# Mutations in an antibody Fv modelled against bacterial acyl carrier protein

Target sequence: MDRNEIFEKVKKVFVEEFELDGNQIKKESHIFEELGLDSLDSVDLIVALEKEFNFKIDRAKDGPVITQIRTIEDILNYIESKKQSL

Starting Fv sequence: VH: QVQLVQSGGGLVQPGGSLRVSCAASGFKIINLHMDWVRQAPGKGFEWVGRSRNLAFNFTTEYAASVRGRFTISRHTSEDLLYLELNTVKTEDTAVYFCARSRNRRVGGELKSRVIDIWGQGTMVTVSS VL: DIQMTQSPSSVSASVGDRVIITCRASQGINSALAWYQQKPGRAPRLLIYDASNLLSGVPSRFSGRGSGTEFTLTINSLQPEDFATYYCQQGKELPLTFGGGTKVEIK

Here is the predicted structure of the unmutated complex.
Amino acid sequence: MDRNEIFEKVKKVFVEEFELDGNQIKKESHIFEELGLDSLDSVDLIVALEKEFNFKIDRAKDGPVITQIRTIEDILNYIESKKQSL
Amino acid sequence: QVQLVQSGGGLVQPGGSLRVSCAASGFKIINLHMDWVRQAPGKGFEWVGRSRNLAFNFTTEYAASVRGRFTISRHTSEDLLYLELNTVKTEDTAVYFCARSRNRRVGGELKSRVIDIWGQGTMVTVSS
Amino acid sequence: DIQMTQSPSSVSASVGDRVIITCRASQGINSALAWYQQKPGRAPRLLIYDASNLLSGVPSRFSGRGSGTEFTLTINSLQPEDFATYYCQQGKELPLTFGGGTKVEIK
């Protein structure tokens, strides 16, 4: 799955889970300040990504990386790292 | 720092009009549902209405008690939300709060609607 | 509209007491219930969402429980800063509706 396919699936998650307009979502978009998510949404986002990409996030191992995610690009980088290790 | 800062309000006679304003700081409102909630002196809260986000074309919803008299609008590029109170009655006397609200979904299913940030409140007094 | 009934309307308590506040919905709301704290002259603060999820930064002495129509907020070992009015709110549908509030006062 290439990066553009990952981006379209991530966009789909944001549209469906957080009621966003797809045209508002760019790779450089800031998740909290621009897209309007908050800490409540962080848990929901994780669950939605696990479902969309059919993998389980290991919070004990990946917790520090996940807490540093700020942009859509950061999410793409994380998913790429998990898909390549599979 | 994420906050909602309100302005406007004051004294208005029955049948009159007044506008309350709300400014978002630290976030953009274009992608958010924004609500107004009021609290009459010494009472609980009454939801007044909602302006939905861009994905819902900024459509509005109102409580039955204010429908046809109040209008919610946005200046979205400036992150401003307005409540216009028209044809006011003495029972409209309250502190008016702007609110950032969430439609929480889990696995695409709507789970709840929650208010995560409140403005400081604006007093509106309807009196002769 | 979903009616929210909250009890008691007030409670007098001492520091260290356990306080239980009850909220009842007129119809099933699953877990779509939030709890707010309001101090005089101030805006409300979200404590608990989805009936039982504690917001980050809220002390662990606060807990929420329930689903369907019956919900409770518990304050274990009341602290001086907990004297306030507490409100439940259903988020299953619009209009959002609130309980009448519970004022927690120092004894």
């Amino acid at each position: 799955m290439d990066r553009n396919e990952i981006f379209e699936k991530v966009k789909k998650v944001f549209v469906e889970e957080f009621e966003l307009d797809g045209n508002q979502i760019k790779k450089e978009s800031h998740i909290f300040e621009e897209l309007g998510l908050d800490s409540l949404d962080s848990v929901d986002l994780i669950v939605a990504l696990e479902k969309e990409f059919n993998f389980k996030i290991d919070r004990a191992k990946d917790g520090p990386v996940i807490t540093q995610i700020r942009t859509i690009e950061d999410i793409l980088n994380y998913i790429e790292s998990k898909k390549q290790s599979l | 720092q994420v906050q909602l800062v309100q302005s406007g309000g004051g004294l208005v006679q029955p049948g009159g009009s007044l506008r309350v304003s709300c400014a978002a700081s630290g976030f953009k409102i274009i992608n958010l549902h924004m609500d107004w909630v009021r609290q009459a002196p010494g009472k609980g809260f009454e939801w007044v209405g909602r302006s939905r986000n861009l994905a819902f074309n900024f459509t509005t919803e109102y409580a039955a008690s204010v429908r046809g008299r109040f209008t919610i609008s946005r200046h979205t590029s400036e992150d401003l939300l307005y409540l216009e109170l028209n044809t006011v009655k003495t029972e409209d006397t309250a502190v008016y709060f702007c609110a950032r609200s969430r439609n929480r979904r889990v696995g695409g299913e709507l789970k709840s609607r929650v208010i995560d940030i409140w403005g400081q409140g604006t007093m509106v007094t309807v009196s002769s | 509209d979903i009616q929210m009934t909250q009890s008691p309307s007030s409670v007098s308590a001492s520091v260290g007491d356990r306080v239980i506040i009850t909220c009842r919905a007129s119809q099933g709301i699953n877990s779509a219930l939030a709890w707010y704290q309001q101090k005089p002259g101030r805006a409300p603060r979200l404590l608990i969402y989805d009936a039982s999820n504690l917001l980050s930064g809220v002390p662990s002495r606060f807990s929420g429980r329930g689903s369907g129509t019956e919900f409770t907020l518990t304050i274990n070992s009341l602290q001086p800063e907990d004297f306030a009015t507490y409100y439940c709110q259903q988020g299953k549908e619009l209009p959002l509706t609130f309980g009448g509030g519970t004022k927690v006062e120092i004894k």

The site on acyl carrier protein is strongly acidic. Target Glu19 lies in a loop contacted by all three heavy-chain CDRs, and CDR-H3 also reaches target Glu17, Asp38, Asp41 and Asp44. The light chain rests against target Leu40.

Binder residues are labelled heavy or light, and numbering is sequential along each chain. All structures and binding outcomes are computed, and none has been measured. Each mutant is built on and compared with the baseline, the best design so far.

## Heavy Phe56 to His, Asn103 to His and Gly108 to His

This mutant's affinity is estimated to be far below that of the starting design. Originally, heavy Phe56 and Asn103 contact target Glu19, and the heavy Gly108 backbone hydrogen-bonds to target Glu17. The mutant cannot be placed reliably, and no single histidine can be blamed.

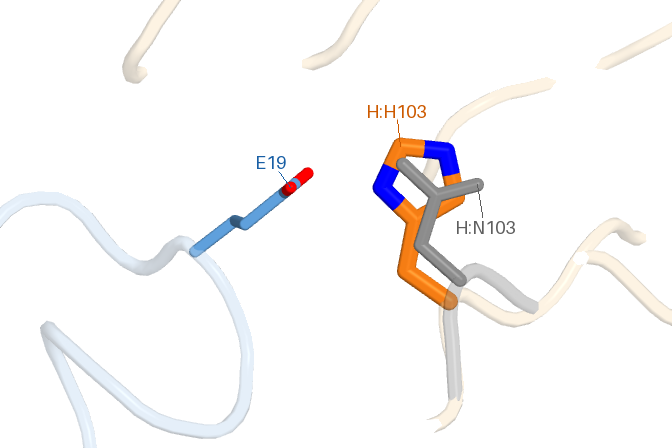
Heavy Asn103 to His beside target Glu19, with the old side chain gray, the new one orange and the target blue. In every panel, a dashed line is a polar contact in that particular model; the text follows the consensus of the predictions, so the two can differ.

## Heavy Asn103 to His

With this CDR-H3 mutation alone, affinity is predicted to fall. Histidine keeps asparagine's hydrogen bond and packing with target Glu19, so the local contacts do not explain the decline. Elsewhere, light Leu55 loses contact with target Leu40.

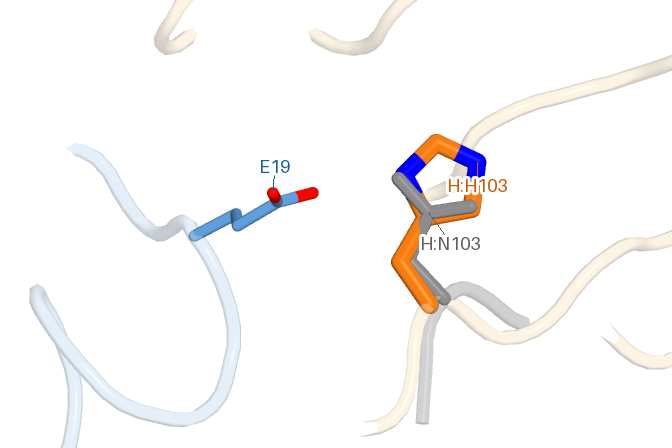
Heavy Asn103 to His, with target Glu19.

## Heavy Lys28 to Arg

The computed outcome of this CDR-H1 mutation is essentially no change. Either residue hydrogen-bonds to target Glu33 backbone to backbone, which probably makes the choice of basic side chain unimportant.

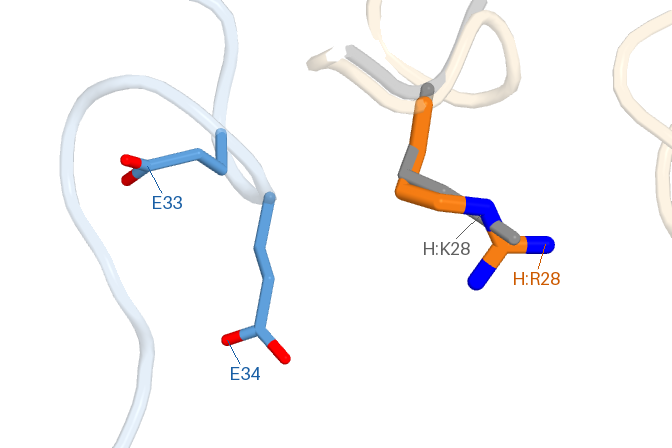
Heavy Lys28 to Arg, with target Glu33 and Glu34.

## Heavy Asn103 to Ala, Arg105 to Tyr and Gly108 to Lys

Together, these CDR-H3 mutations sharply lower predicted affinity. No dependable complex emerges. Removing both the heavy Asn103 hydrogen bond and the heavy Arg105 salt bridge to target Glu19 is a plausible cause, although replacing the flexible glycine could also distort the loop.

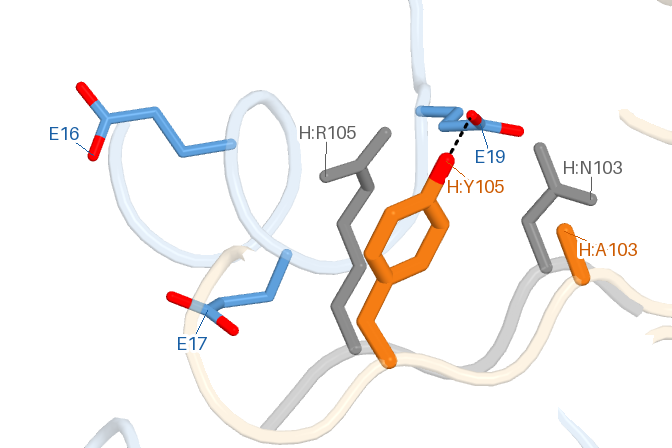
Heavy Arg105 to Tyr and Asn103 to Ala, with target Glu16, Glu17 and Glu19.

## Heavy Asn31 to Thr

The threonine mutant is modelled to bind more loosely. This CDR-H1 position still touches target Leu20 and now meets target Leu35, but its hydrogen bond moves from the backbone of target Glu34 to that of Leu35. Heavy Arg102 also loses its packing against target Leu37, suggesting a less favorable seating.

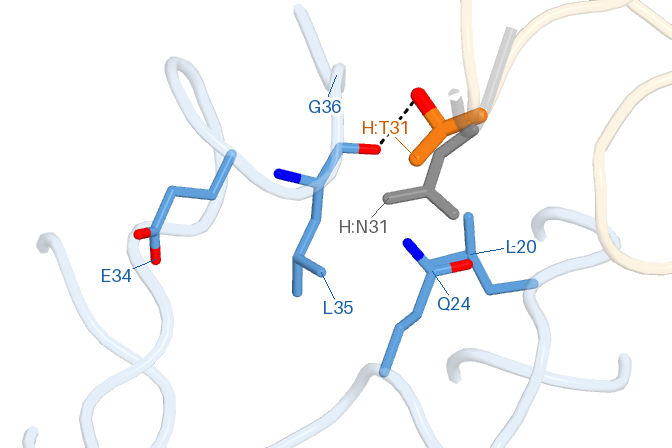
Heavy Asn31 to Thr, with target Leu20, Glu34 and Leu35.

## Heavy Leu54 to Lys

Estimated affinity stays close to the baseline. In CDR-H2, leucine lies against target Asp21 and Gln24, whereas lysine retains only the latter contact. A positive charge near the acidic surface may offset the lost packing, though no salt bridge appears.

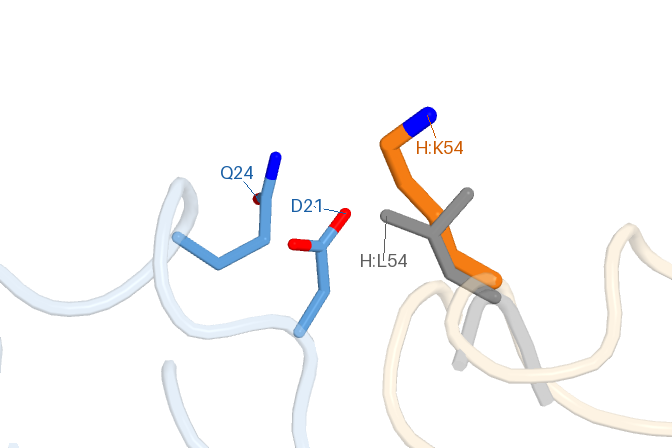
Heavy Leu54 to Lys, with target Asp21 and Gln24.

## Heavy His33 to Phe

Should CDR-H1 carry this mutation, affinity is expected to fall. Histidine hydrogen-bonds to target Glu19, while phenylalanine only grazes it. The new ring has no donor for the carboxylate, which likely accounts for the loss.

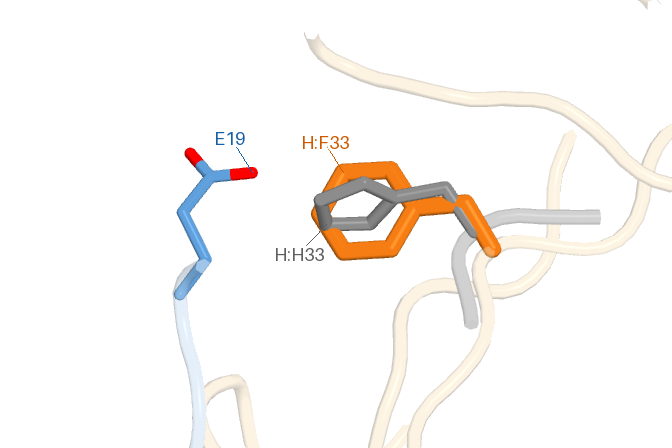
Heavy His33 to Phe, with target Glu19.

## Heavy Leu54 to Asp

The predicted outcome of this mutation is a decline. Leucine's packing against target Asp21 and Gln24 gives way to an uncertain binding geometry. Because lysine is tolerated here, repulsion from target Asp21 is a likelier cause than the loss of leucine itself.

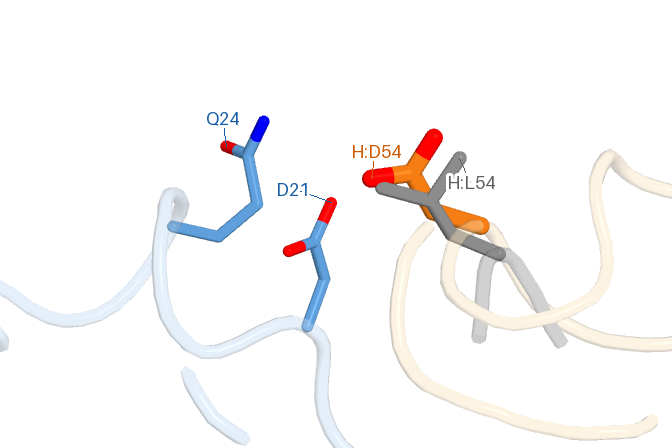
Heavy Leu54 to Asp, with target Asp21 and Gln24.

## Heavy Asn53 to Tyr, Phe56 to Lys and Arg102 to His

This combination greatly lowers computed affinity. In the baseline, heavy Asn53 and Phe56 engage target Glu19, and heavy Arg102 forms salt bridges with target Asp38 and Asp41. Both patches may be disturbed, but the mutant's placement is too uncertain to tell.

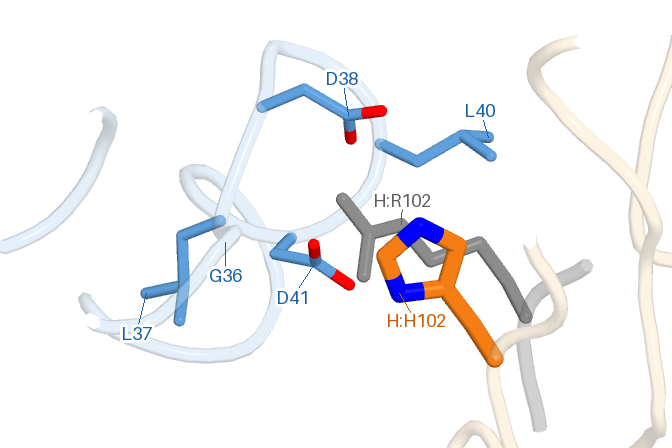
Heavy Arg102 to His, with target Gly36, Asp38 and Asp41.

## Heavy Gly26 to Arg, Asn31 to Lys and Arg102 to Tyr

This mutant is predicted to bind far more loosely. It has no trustworthy modelled orientation. Tyrosine cannot reproduce the heavy Arg102 salt bridges, and lysine may disrupt the heavy Asn31 bond to the target Glu34 backbone. Heavy Gly26 originally only brushes target Glu33.

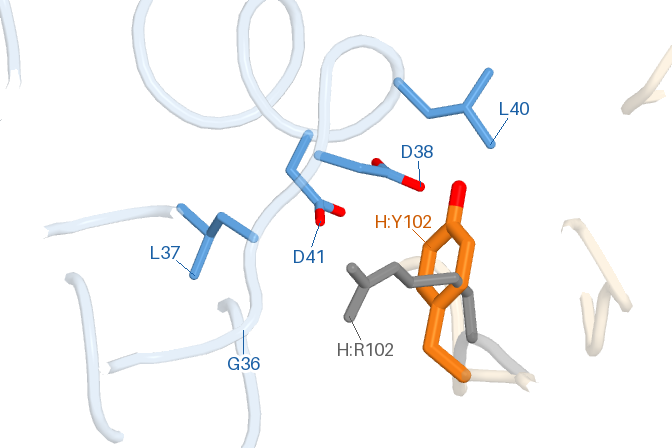
Heavy Arg102 to Tyr, laid onto the earlier design's pose, with target Gly36, Asp38 and Asp41.

## Heavy Gly107 to Tyr

The tyrosine mutant's affinity is estimated to exceed the baseline's. The CDR-H3 backbone keeps its hydrogen bond to target Glu17, while the new ring settles against target Val47 and Lys51. Covering helical surface that glycine cannot reach probably supplies the gain. The mutation is carried forward.

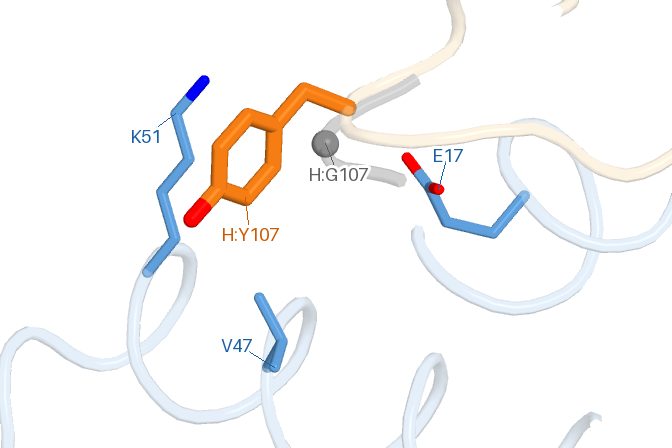
Heavy Gly107 to Tyr, with target Glu17, Val47 and Lys51.

## Heavy Leu32 to Ala, Arg102 to Lys and Val106 to Ile

With these mutations, affinity is expected to rise. Heavy Ala32 gives up leucine's contact with target Gly36. Heavy Lys102 keeps the salt bridge to target Asp41, loses that to Asp38 and hydrogen-bonds to the target Gly36 backbone. Heavy Ile106 leans on target Asp44, whereas valine only skimmed target Glu17, and heavy Arg104 gains packing against the same aspartate. The contributions cannot be separated, and all three mutations join the baseline.

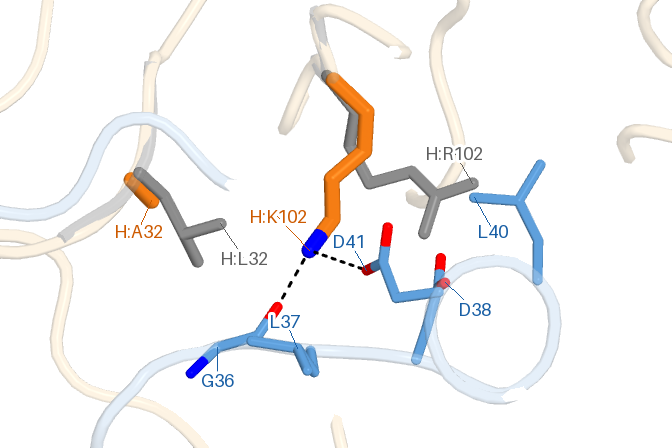
Heavy Arg102 to Lys and Leu32 to Ala, with target Gly36, Asp38 and Asp41.

## Light Leu33 to Val

The modelled outcome of this CDR-L1 mutation is no appreciable change. Neither side chain makes lasting contact with the target, and leucine is retained.

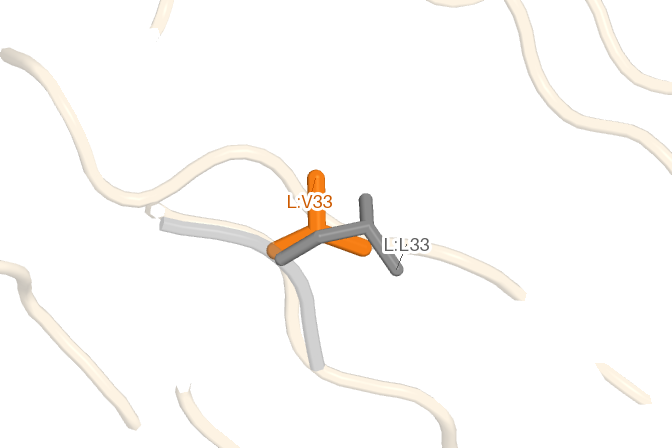
Light Leu33 to Val, with no target residue near enough to draw.

## Heavy Asp116 to Ser

Relative to the baseline, this CDR-H3 mutation raises predicted affinity. Aspartate places a negative charge near target Asp38, whereas neutral serine scarcely contacts it. Relief of repulsion is the likely benefit, even though heavy Arg104 loses its packing against target Asp44. Serine is carried forward.

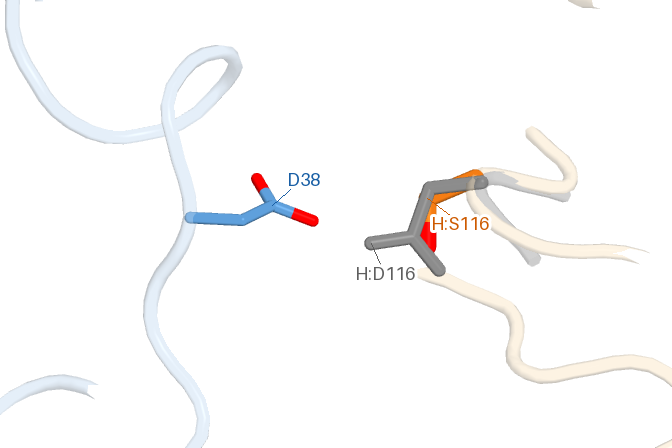
Heavy Asp116 to Ser, with target Asp38.

## Heavy Phe27 to Asp, heavy Asn103 to Asp and light Tyr49 to Asn

This mutant's estimated affinity is far below the baseline's. Heavy Asp103 trades a hydrogen bond for a like charge beside target Glu19, heavy Asp27 presses against target Glu33, and light Asn49 largely withdraws from target Leu40. Heavy Arg100 exchanges its salt bridge with target Asp38 for a bond to the target Gly36 backbone, while heavy Lys28 and Leu54 lose contacts. Repulsion and lost packing may both contribute.

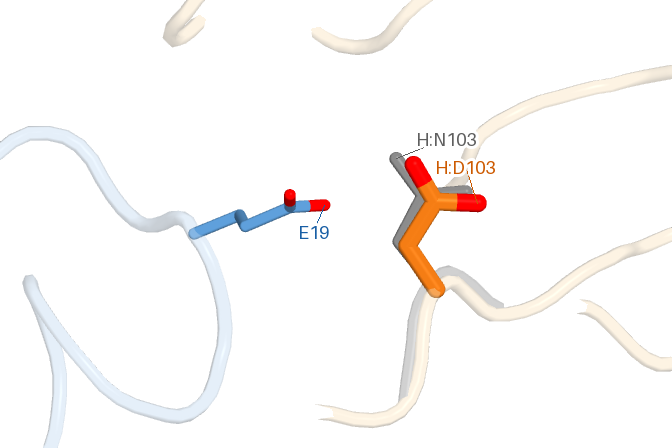
Heavy Asn103 to Asp, with target Glu19.

## Heavy Asn31 to Glu, Leu54 to Ile and Tyr107 to Trp

Should the binder carry this set, affinity is predicted to fall steeply. Heavy Glu31 adds contact with target Gln24 but loses the bond to the target Glu34 backbone, and heavy Ile54 no longer reaches target Asp21. Heavy Trp107 preserves tyrosine's contacts. The added acid is a plausible culprit, but is not tested alone.

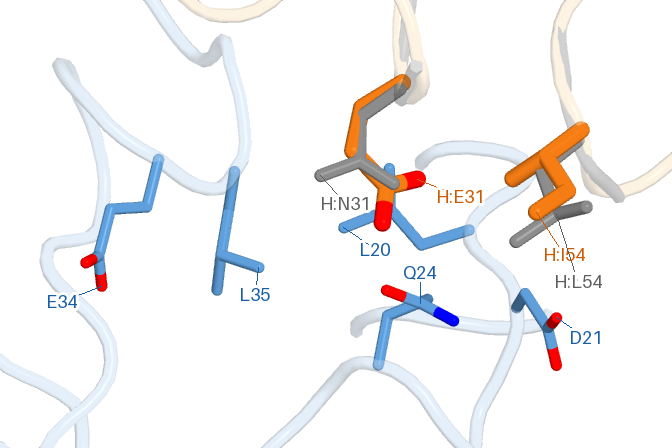
Heavy Asn31 to Glu and Leu54 to Ile, with target Leu20, Asp21, Gln24 and Glu34.

## Heavy Lys102 to Arg, Arg105 to Lys and Tyr107 to Gly

The computed outcome of these mutations is a decline. Heavy Arg102 and Lys105 maintain the salt bridges to target Asp41 and Glu19, respectively, although the bond to target Gly36 disappears. Heavy Gly107 forfeits packing against target Val47 and Lys51, a likely cost given tyrosine's earlier benefit on its own.

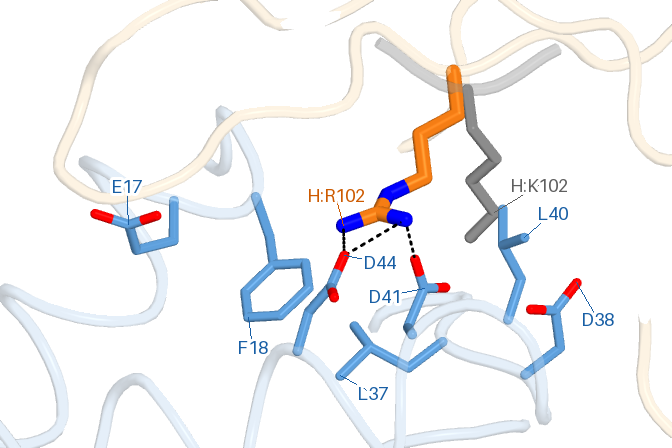
Heavy Lys102 to Arg, with target Leu37, Asp38 and Asp41.

## Heavy Tyr107 to His

This mutation keeps predicted affinity near the baseline. Histidine retains the backbone bond to target Glu17 and contact with target Lys51, but not Val47, suggesting that a smaller ring suffices. Tyrosine is retained.

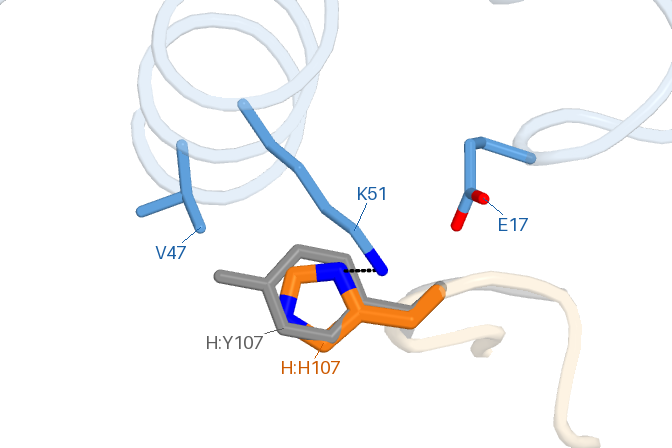
Heavy Tyr107 to His, with target Glu17, Val47 and Lys51.

## Final design and target preferences

The best design combines heavy Leu32 to Ala, Arg102 to Lys, Val106 to Ile, Gly107 to Tyr and Asp116 to Ser. It is predicted to bind far better than the starting Fv, with a confidently modelled interface.

Final Fv sequence: VH: QVQLVQSGGGLVQPGGSLRVSCAASGFKIINAHMDWVRQAPGKGFEWVGRSRNLAFNFTTEYAASVRGRFTISRHTSEDLLYLELNTVKTEDTAVYFCARSKNRRIYGELKSRVISIWGQGTMVTVSS VL: DIQMTQSPSSVSASVGDRVIITCRASQGINSALAWYQQKPGRAPRLLIYDASNLLSGVPSRFSGRGSGTEFTLTINSLQPEDFATYYCQQGKELPLTFGGGTKVEIK

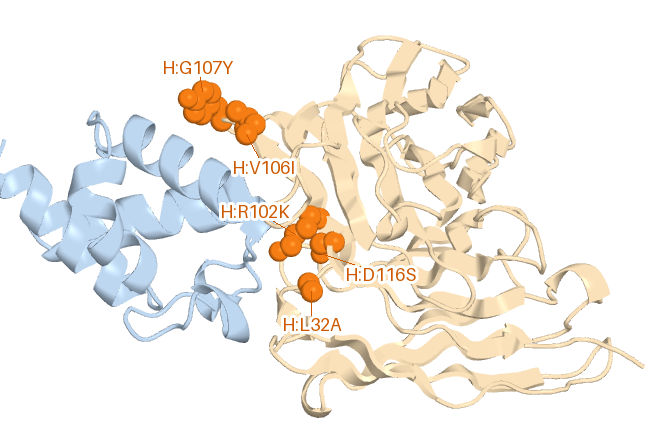
The final complex, with the target pale blue, the binder pale orange and side chains that differ from the start as orange spheres.

The predictions favor hydrogen-bond donors and positive charges matched to the target's carboxylates. Heavy His33, Asn53, Asn103 and Arg105 surround target Glu19, while heavy Arg100, Lys102 and Arg104 pair with target Asp38, Asp41 and Asp44. They also favor asparagine at heavy position 31, a ring at heavy 107 against target Lys51, and neutral serine at heavy 116. Light Leu46, Tyr49 and Leu55 provide hydrophobic cover for target Leu40.

The predictions disfavor acidic side chains at heavy 54 and 116, and possibly at heavy 27, 31 and 103, where acids appear only alongside other mutations. They also argue against removing donors around target Glu19 and, less certainly, against giving up the positive charge at heavy 102.